The target was the FAD assembly factor SdhE from a Magnetococcales bacterium.

Target sequence: MTDILKKEIQFRGQRRGIKELDMIMGRFIENELNHLNEDELTALRNILLESDLDLLAYFQNEKPLPPHLNADLFIKIKKNYHPSI

Starting minibinder sequence: SGANRRAIERIFAEVKNNRLSEAELMAYIDRTDRLVRGMTELSDETKATFLEMLNMLRTGKGIRNVQDLKDGLLQALDTIISALEEAEREAAAQ

Co-folded model of the target and the binder:
Amino acid sequence: MTDILKKEIQFRGQRRGIKELDMIMGRFIENELNHLNEDELTALRNILLESDLDLLAYFQNEKPLPPHLNADLFIKIKKNYHPSI
Amino acid sequence: SGANRRAIERIFAEVKNNRLSEAELMAYIDRTDRLVRGMTELSDETKATFLEMLNMLRTGKGIRNVQDLKDGLLQALDTIISALEEAEREAAAQ
């Protein structure tokens, strides 16, 4: 289950339609995927299910992060890519 | 039984070991889609996930060239094989 979920996450995160998101998600997955517990993996999958436009808007602080997305994980992703964000 | 796993493993080997055109890769995506739809050892939720992944490849999401398409298909096939291996392991334990 965990190995299959990691493979799905890699598939989804490495194939975004926007180059900035490819870099954000690809870098986080490359650096952190094997350090995430099952709850964090599920939360990451939920973030990756969001549309590219919505994700970009969340990262740029143009839309608030909806409550169904894990805020702590989202912050971790932002810090991994842009520590000054 | 393992028949579905062996069928997917055969597709994986054929895709990995051959120079294939975009059209040939799309044909393998379609064959894989049909196999997944017929699998009884996987939950509907798991099958829906794999069908979505195959559709992302078919529609070219994040695919810039034929090599990306091949790599994406191999990644999807590997994920399906892992799920079938787990299902077989669980069935053998019952």
């Amino acid at each position: 289950m965990t190995d299959i979920l990691k493979k799905e996450i890699q598939f989804r995160g490495q194939r975004r339609g926007i180059k900035e998101l490819d870099m954000i998600m690809g870098r986080f997955i490359e650096n952190e995927l094997n350090h995430l517990n099952e709850d964090e993996l599920t939360a990451l999958r939920n973030i990756l299910l969001e549309s590219d436009l919505d994700l970009l808007a969340y990262f740029q602080n143009e839309k608030p992060l909806p409550p169904h997305l894990n805020a702590d994980l989202f912050i971790k992703i932002k810090k991994n890519y842009h520590p000054s964000i | 039984s393992g028949a579905n796993r062996r069928a997917i493993e055969r597709i994986f080997a054929e895709v990995k070991n051959n120079r294939l055109s975009e059209a040939e890769l799309m044909a393998y995506i379609d064959r894989t889609d049909r196999l997944v739809r017929g699998m009884t050892e996987l939950s509907d939720e798991t099958k829906a996930t794999f069908l979505e992944m195959l559709n992302m490849l078919r529609t070219g999401k994040g695919i810039r060239n034929v090599q990306d398409l091949k790599d994406g298909l191999l990644q999807a096939l590997d994920t399906i094989i892992s799920a079938l291996e787990e299902a077989e392991r669980e069935a053998a334990a019952q």

All structures and effects on binding described here were computed, and none was measured.

## Trial 1: A76Y

The mutation A76Y replaced an alanine in binder helix 4 that grazed target Phe11. The variant was expected to be a much weaker binder, so the starting sequence remained the working design. No reliable binding mode emerged, possibly because the space beside Phe11 was too small for a tyrosine ring.

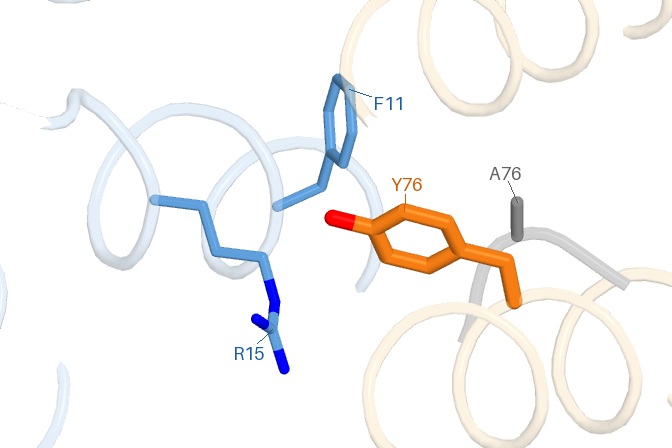
A76Y near target Phe11 and Arg15, with the old side chain in gray, the new one in orange and target residues in blue. Here and below, any dashes link polar atoms that lie close in one sampled model; a bond that most other predictions lack is treated as absent in the text.

## Trial 2: L57E, D71E, Q75F, E86L

L57E changed a helix 3 leucine that rested against target Phe11, while D71E, Q75F and E86L altered helix 4. There, Asp71 skimmed target Arg15, Gln75 lay against Phe11 and hydrogen-bonded to target Gln14 and Arg15, and Glu86 touched target Ile4 and hydrogen-bonded to the backbone of target Met1.

The set was predicted to be strongly deleterious and was dropped. Glu57 kept the Phe11 contact and formed a salt bridge with Arg15, Glu71 stayed peripheral, Phe75 met target Lys7, Gln10 and Phe11, and Leu86 leaned on Met1. The hydrogen bonds from positions 75 and 86 vanished, as did that between binder Thr49 and target Arg45. These losses, along with a charge beside Phe11, may have outweighed the gains.

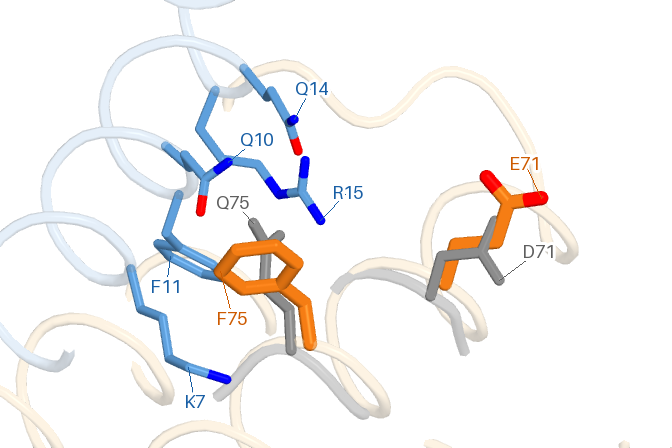
Q75F and D71E with target Lys7, Gln10, Phe11, Gln14 and Arg15.

## Trial 3: M53N, G62A, A83Q, E86K

This trial combined M53N in helix 3, G62A in the following loop, and A83Q and E86K in helix 4. Met53 had pressed against target Phe11, Gly62 had brushed target Arg15 and Arg16, Ala83 had just reached target Ile4, and Glu86 had held target Met1 and Ile4.

The variant underperformed badly in silico and was discarded. It could not be placed reliably on the target. Losing nonpolar surface beside Phe11 was a plausible cause, although no mutation was isolated.

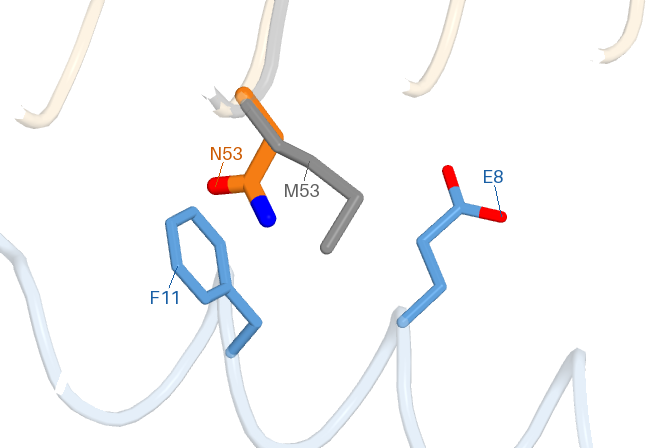
M53N, overlaid on the working design's pose, with target Glu8 and Phe11.

## Trial 4: T79I

In helix 4, T79I replaced a threonine that lay against target Lys7. The mutation was predicted to stabilize the complex and entered the working design. Ile79 kept the same partner, while packing against target Glu8 passed from binder Thr49 to Met53. Isoleucine is branched like threonine but larger and nonpolar, which probably suited the hydrocarbon stretch of the lysine side chain.

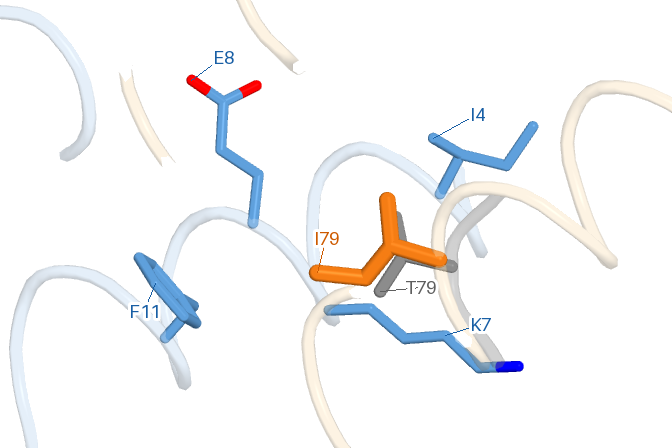
T79I among target Ile4, Lys7, Glu8 and Phe11.

## Trial 5: M53L

M53L exchanged the helix 3 methionine that now contacted target Glu8 and Phe11. It was predicted to be neutral and was not kept. Leu53 sat against Phe11 and target Arg12, and binder Gln75 lost its hydrogen bond to target Gln14. Either hydrophobic side chain seemed able to cover the aromatic ring.

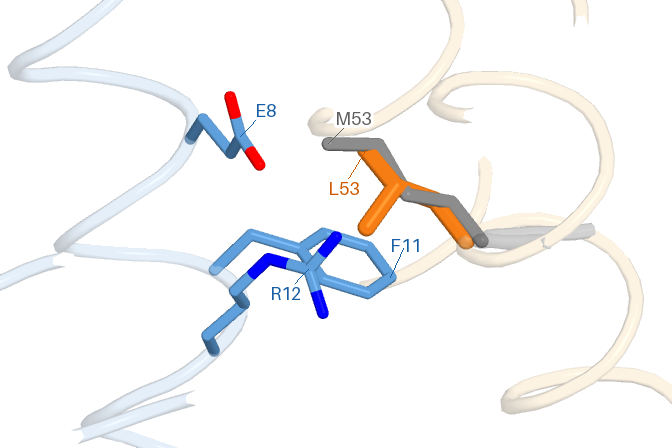
M53L beside target Glu8, Phe11 and Arg12.

## Trial 6: T49S, M56D, A76Q, S82W

Helix 3 received T49S and M56D, and helix 4 received A76Q and S82W. Thr49 had made glancing contact with target Glu8, Arg12 and Arg45. Met56 had rested on target Phe11, which Ala76 grazed, and Ser82 had touched target Ile4 and hydrogen-bonded to target Lys7.

Together they were predicted to destabilize the complex severely, and none was retained. Without a dependable model, the cause stayed uncertain. Aspartate and glutamine may have spoiled the nonpolar surroundings of Phe11, or tryptophan may have crowded Ile4 and Lys7.

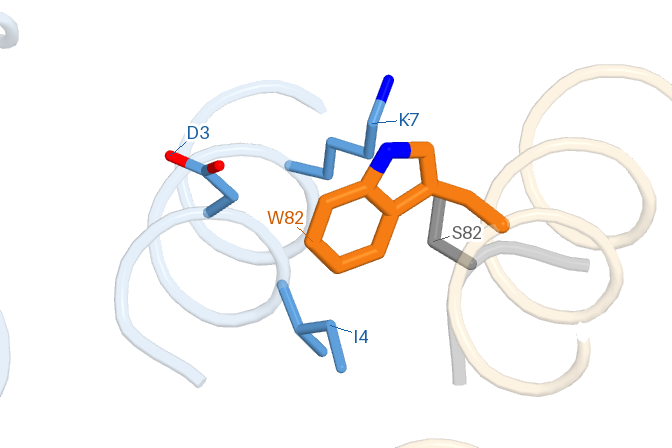
S82W with target Asp3, Ile4 and Lys7.

## Trial 7: D71N, Q75F, D78N, I79L

D71N, Q75F, D78N and I79L all fell along helix 4. Asp71 had skimmed target Arg15, and Gln75 had engaged target Phe11, Gln14 and Arg15. Asp78 and Ile79 had flanked target Lys7, the aspartate forming a salt bridge with it.

A far weaker binder was expected, and the working design stood. The variant had no well-defined placement. Neutralizing Asp78 would remove its salt bridge, and phenylalanine cannot reproduce glutamine's hydrogen bonds, so lost polar pairing may have contributed.

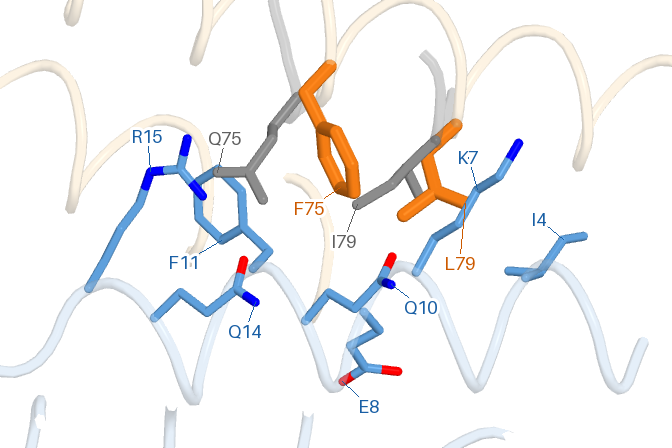
Q75F and I79L with nearby target residues, including Lys7, Phe11, Gln14 and Arg15.

## Trial 8: L57V, D71Y, D78E, S82G

L57V shortened a helix 3 neighbor of target Phe11. In helix 4, D71Y changed a marginal contact with target Arg15, D78E lengthened the acid paired with target Lys7, and S82G removed a side chain that met both Lys7 and target Ile4.

In silico, this combination underperformed by a wide margin and was set aside. Val57 still reached Phe11 and Glu78 kept the salt bridge, but Tyr71 hardly engaged the target and Gly82 only brushed Ile4. Binder Met53 lost target Glu8, and binder Lys61 lost its hydrogen bond to the backbone of target Arg16. Thinner packing and a helix-loosening glycine were possible causes.

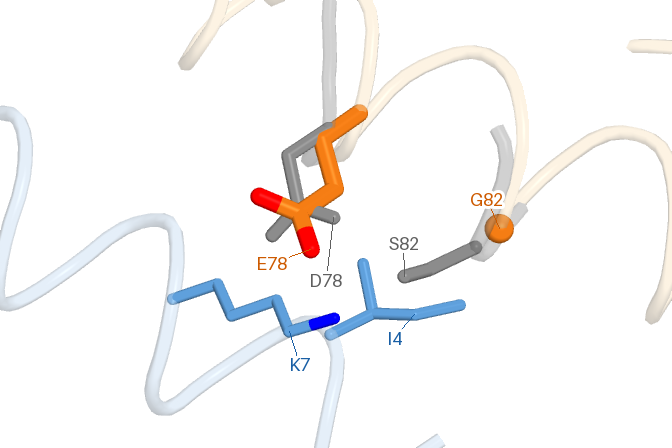
D78E and S82G facing target Ile4 and Lys7.

## Trial 9: G62Y, G72D, D78Q, A83M

The loop mutation G62Y accompanied G72D, D78Q and A83M in helix 4. The small residues had touched the target lightly: Gly62 at Arg15, Arg16 and Gly17, Gly72 at Phe11 and Arg15, and Ala83 at Ile4. Asp78 had paired with target Lys7.

The changes were predicted to be highly deleterious and were abandoned. No trustworthy complex was obtained. Added bulk at the glycines may have obstructed the target's approach, and Gln78 could not supply a salt bridge.

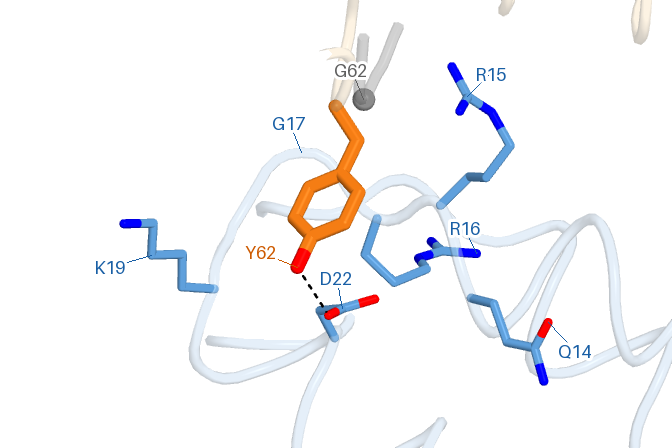
G62Y near target Gln14, Arg15, Arg16, Gly17, Lys19 and Asp22.

## Trial 10: E52M, L57G, Q75R, I79V

E52M and L57G altered helix 3, where binder Glu52 formed a salt bridge with target Arg12 and Leu57 contacted target Phe11. Q75R and I79V altered helix 4, where Gln75 met target Phe11, Gln14 and Arg15, and Ile79 lay along target Lys7.

The variant was expected to be a much weaker binder and was not carried forward. Its binding mode was unresolved. Removing an acid and adding an arginine probably suited this basic surface poorly, and Gly57 offered no side chain to cover Phe11.

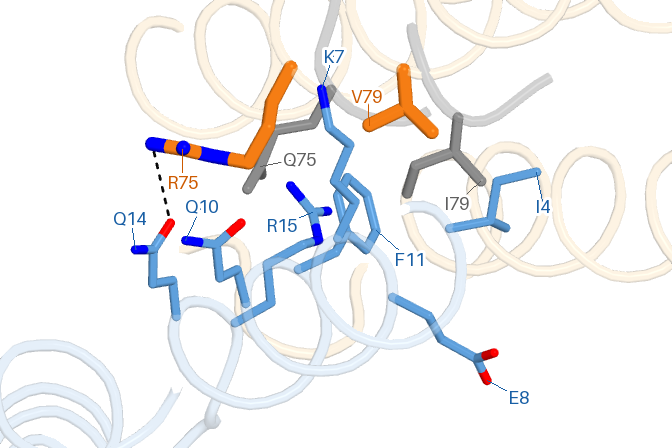
Q75R and I79V opposite target residues including Lys7, Phe11, Gln14 and Arg15.

## Trial 11: K16R, E52D, M53L, S82D

K16R changed a helix 1 residue with no consistent target contact. E52D shortened the helix 3 acid paired with target Arg12, and M53L again replaced the methionine against target Glu8 and Phe11. In helix 4, S82D replaced the serine that touched target Ile4 and hydrogen-bonded to target Lys7.

The set was predicted to be beneficial, and all four mutations joined the working design. Asp82 kept the Ile4 contact and formed a salt bridge with Lys7. Binder Asp52 still paired with Arg12, Leu53 met Phe11 and Arg12, and binder Arg16 found no lasting partner. Binder Lys61 traded its backbone hydrogen bond with target Arg16 for packing against target Arg15. Gln75 lost its bond to target Gln14, and Asp78 kept only its salt bridge to Lys7.

The new charge pair at Asp82 was a plausible explanation, especially as M53L alone had been neutral, but its share could not be separated from the others.

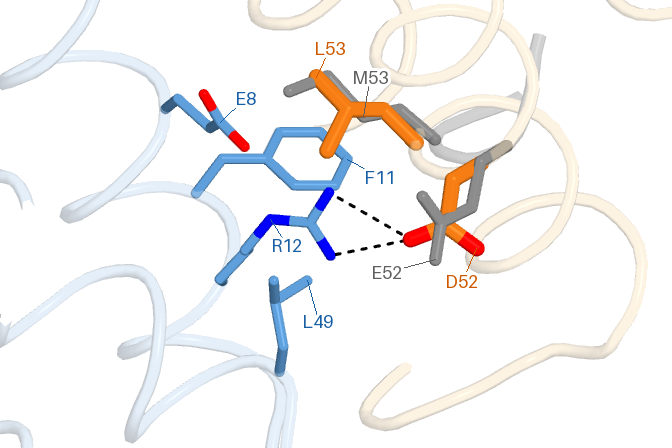
M53L and E52D with target Glu8, Phe11, Arg12 and Leu49.

## Trial 12: T49I, G72K, D82Y, E86Q

T49I replaced a helix 3 threonine that touched target Glu8 and hydrogen-bonded to target Arg45. In helix 4, G72K enlarged a glycine near target Phe11 and Arg15, D82Y replaced the acid at target Ile4 and Lys7, and E86Q neutralized the partner of the target Met1 backbone.

Predicted to destabilize the complex greatly, the set was rejected. Ile49 kept only Glu8, and Gln86 had no persistent contact. Lys72 hydrogen-bonded to the backbone of Phe11 and Arg15, Tyr82 spread over target Asp3, Ile4 and Lys7, and binder Asp68 paired with Arg15. However, the salt bridges from position 82 to Lys7 and from binder Lys61 to target Asp52 disappeared, as did the hydrogen bond from Gln75 to Arg15. The new contacts apparently could not compensate.

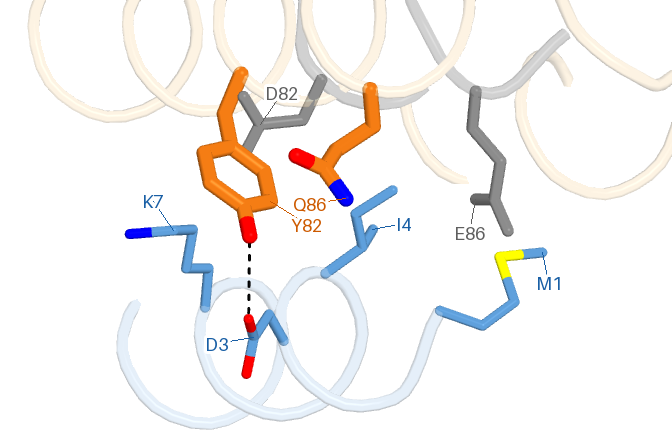
D82Y and E86Q beside target Met1, Asp3, Ile4 and Lys7.

## Trial 13: Q75N

Q75N shortened the helix 4 glutamine that lay against target Phe11 and hydrogen-bonded to target Arg15. The variant roughly matched the working design in silico, so glutamine stayed. Asn75 kept the Phe11 contact but lost the hydrogen bond, and binder Lys61 slipped off Arg15. Binder Ala76 and Ile79 closed in on Phe11, which may have offset those losses.

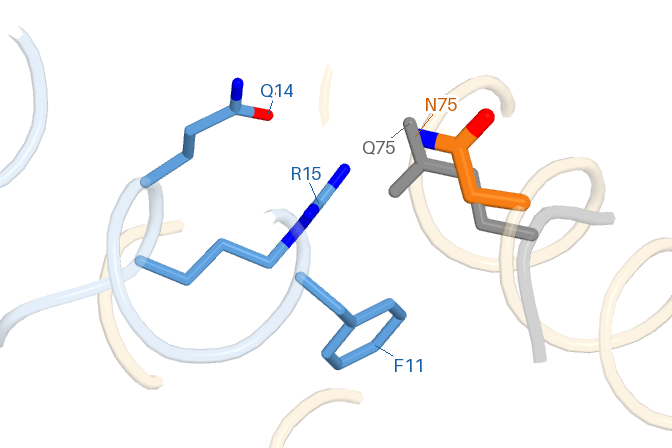
Q75N with target Phe11, Gln14 and Arg15.

## Trial 14: L53K

In helix 3, L53K replaced the leucine resting against target Phe11 and Arg12. This single mutation was predicted to be strongly deleterious, and leucine was retained. No credible bound arrangement was found. Lysine would put a positive charge into a nonpolar contact and next to Arg12, probably incurring both desolvation and repulsion.

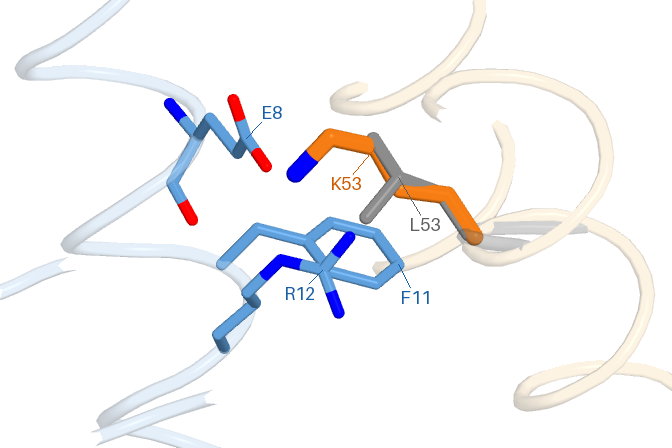
L53K, overlaid on the working design's pose, with target Glu8, Phe11 and Arg12.

## Trial 15: Q75R

Q75R, now on its own, replaced the helix 4 glutamine contacting target Phe11 and Arg15. The result was expected to be a weaker binder and was not adopted. Arg75 stayed against Phe11 and hydrogen-bonded to target Gln14, while binder Lys61 gained contact with target Arg16. However, the hydrogen bond to Arg15 gave way to a close approach of like charges. Since asparagine had lost that bond without evident cost, repulsion was the likelier cause.

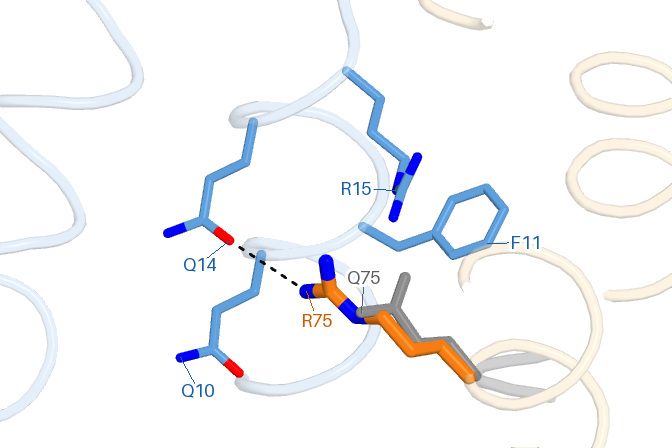
Q75R among target Gln10, Phe11, Gln14 and Arg15.

## Trial 16: I63L

I63L changed a loop isoleucine that only just reached target Arg15. The predicted effect was neutral, leaving the working design unchanged. Leu63 was equally peripheral, although binder Lys61 no longer lay against Arg15. A conservative swap at the rim seemed to matter little.

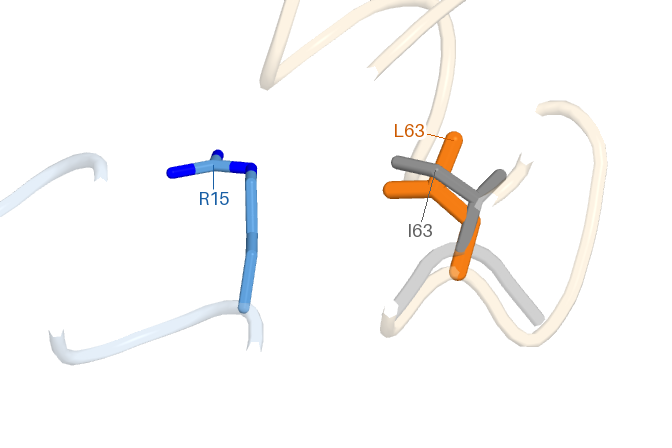
I63L next to target Arg15.

## The resulting design

The best design came from trial 11 and carried K16R, E52D, M53L, T79I and S82D. It outperformed the starting design in silico, and its interface was modelled with confidence.

Final sequence: SGANRRAIERIFAEVRNNRLSEAELMAYIDRTDRLVRGMTELSDETKATFLDLLNMLRTGKGIRNVQDLKDGLLQALDIIIDALEEAEREAAAQ

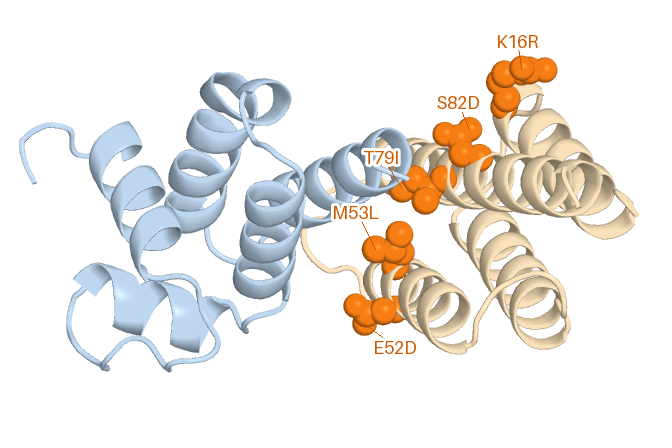
The whole final complex, with the target in pale blue, the binder in pale orange and side chains that differ from the start as orange spheres.

## What the target wants from a binder

The predictions favored hydrophobic cover for target Phe11, supplied by binder Met56, Leu57 and either leucine or methionine at position 53. Position 75 completed this patch and did better with a neutral amide than with arginine. At position 79, isoleucine was preferred to threonine against target Lys7.

Around that core, the favored design matched the target's charges. Binder Asp78 and Asp82 paired with target Lys7, binder Asp52 with target Arg12, and binder Lys61 with target Asp52. Binder Thr49 and Glu86 added hydrogen bonds to target Arg45 and the target Met1 backbone, respectively.

Single mutations argued against positive charge at positions 53 and 75 and against a bulky ring at 76. Combined mutations suggested, less certainly, keeping Gly62, Gly72 and Ala83 small, keeping acids out of positions 56 and 57, and not trading salt bridges or hydrogen bonds for extra bulk.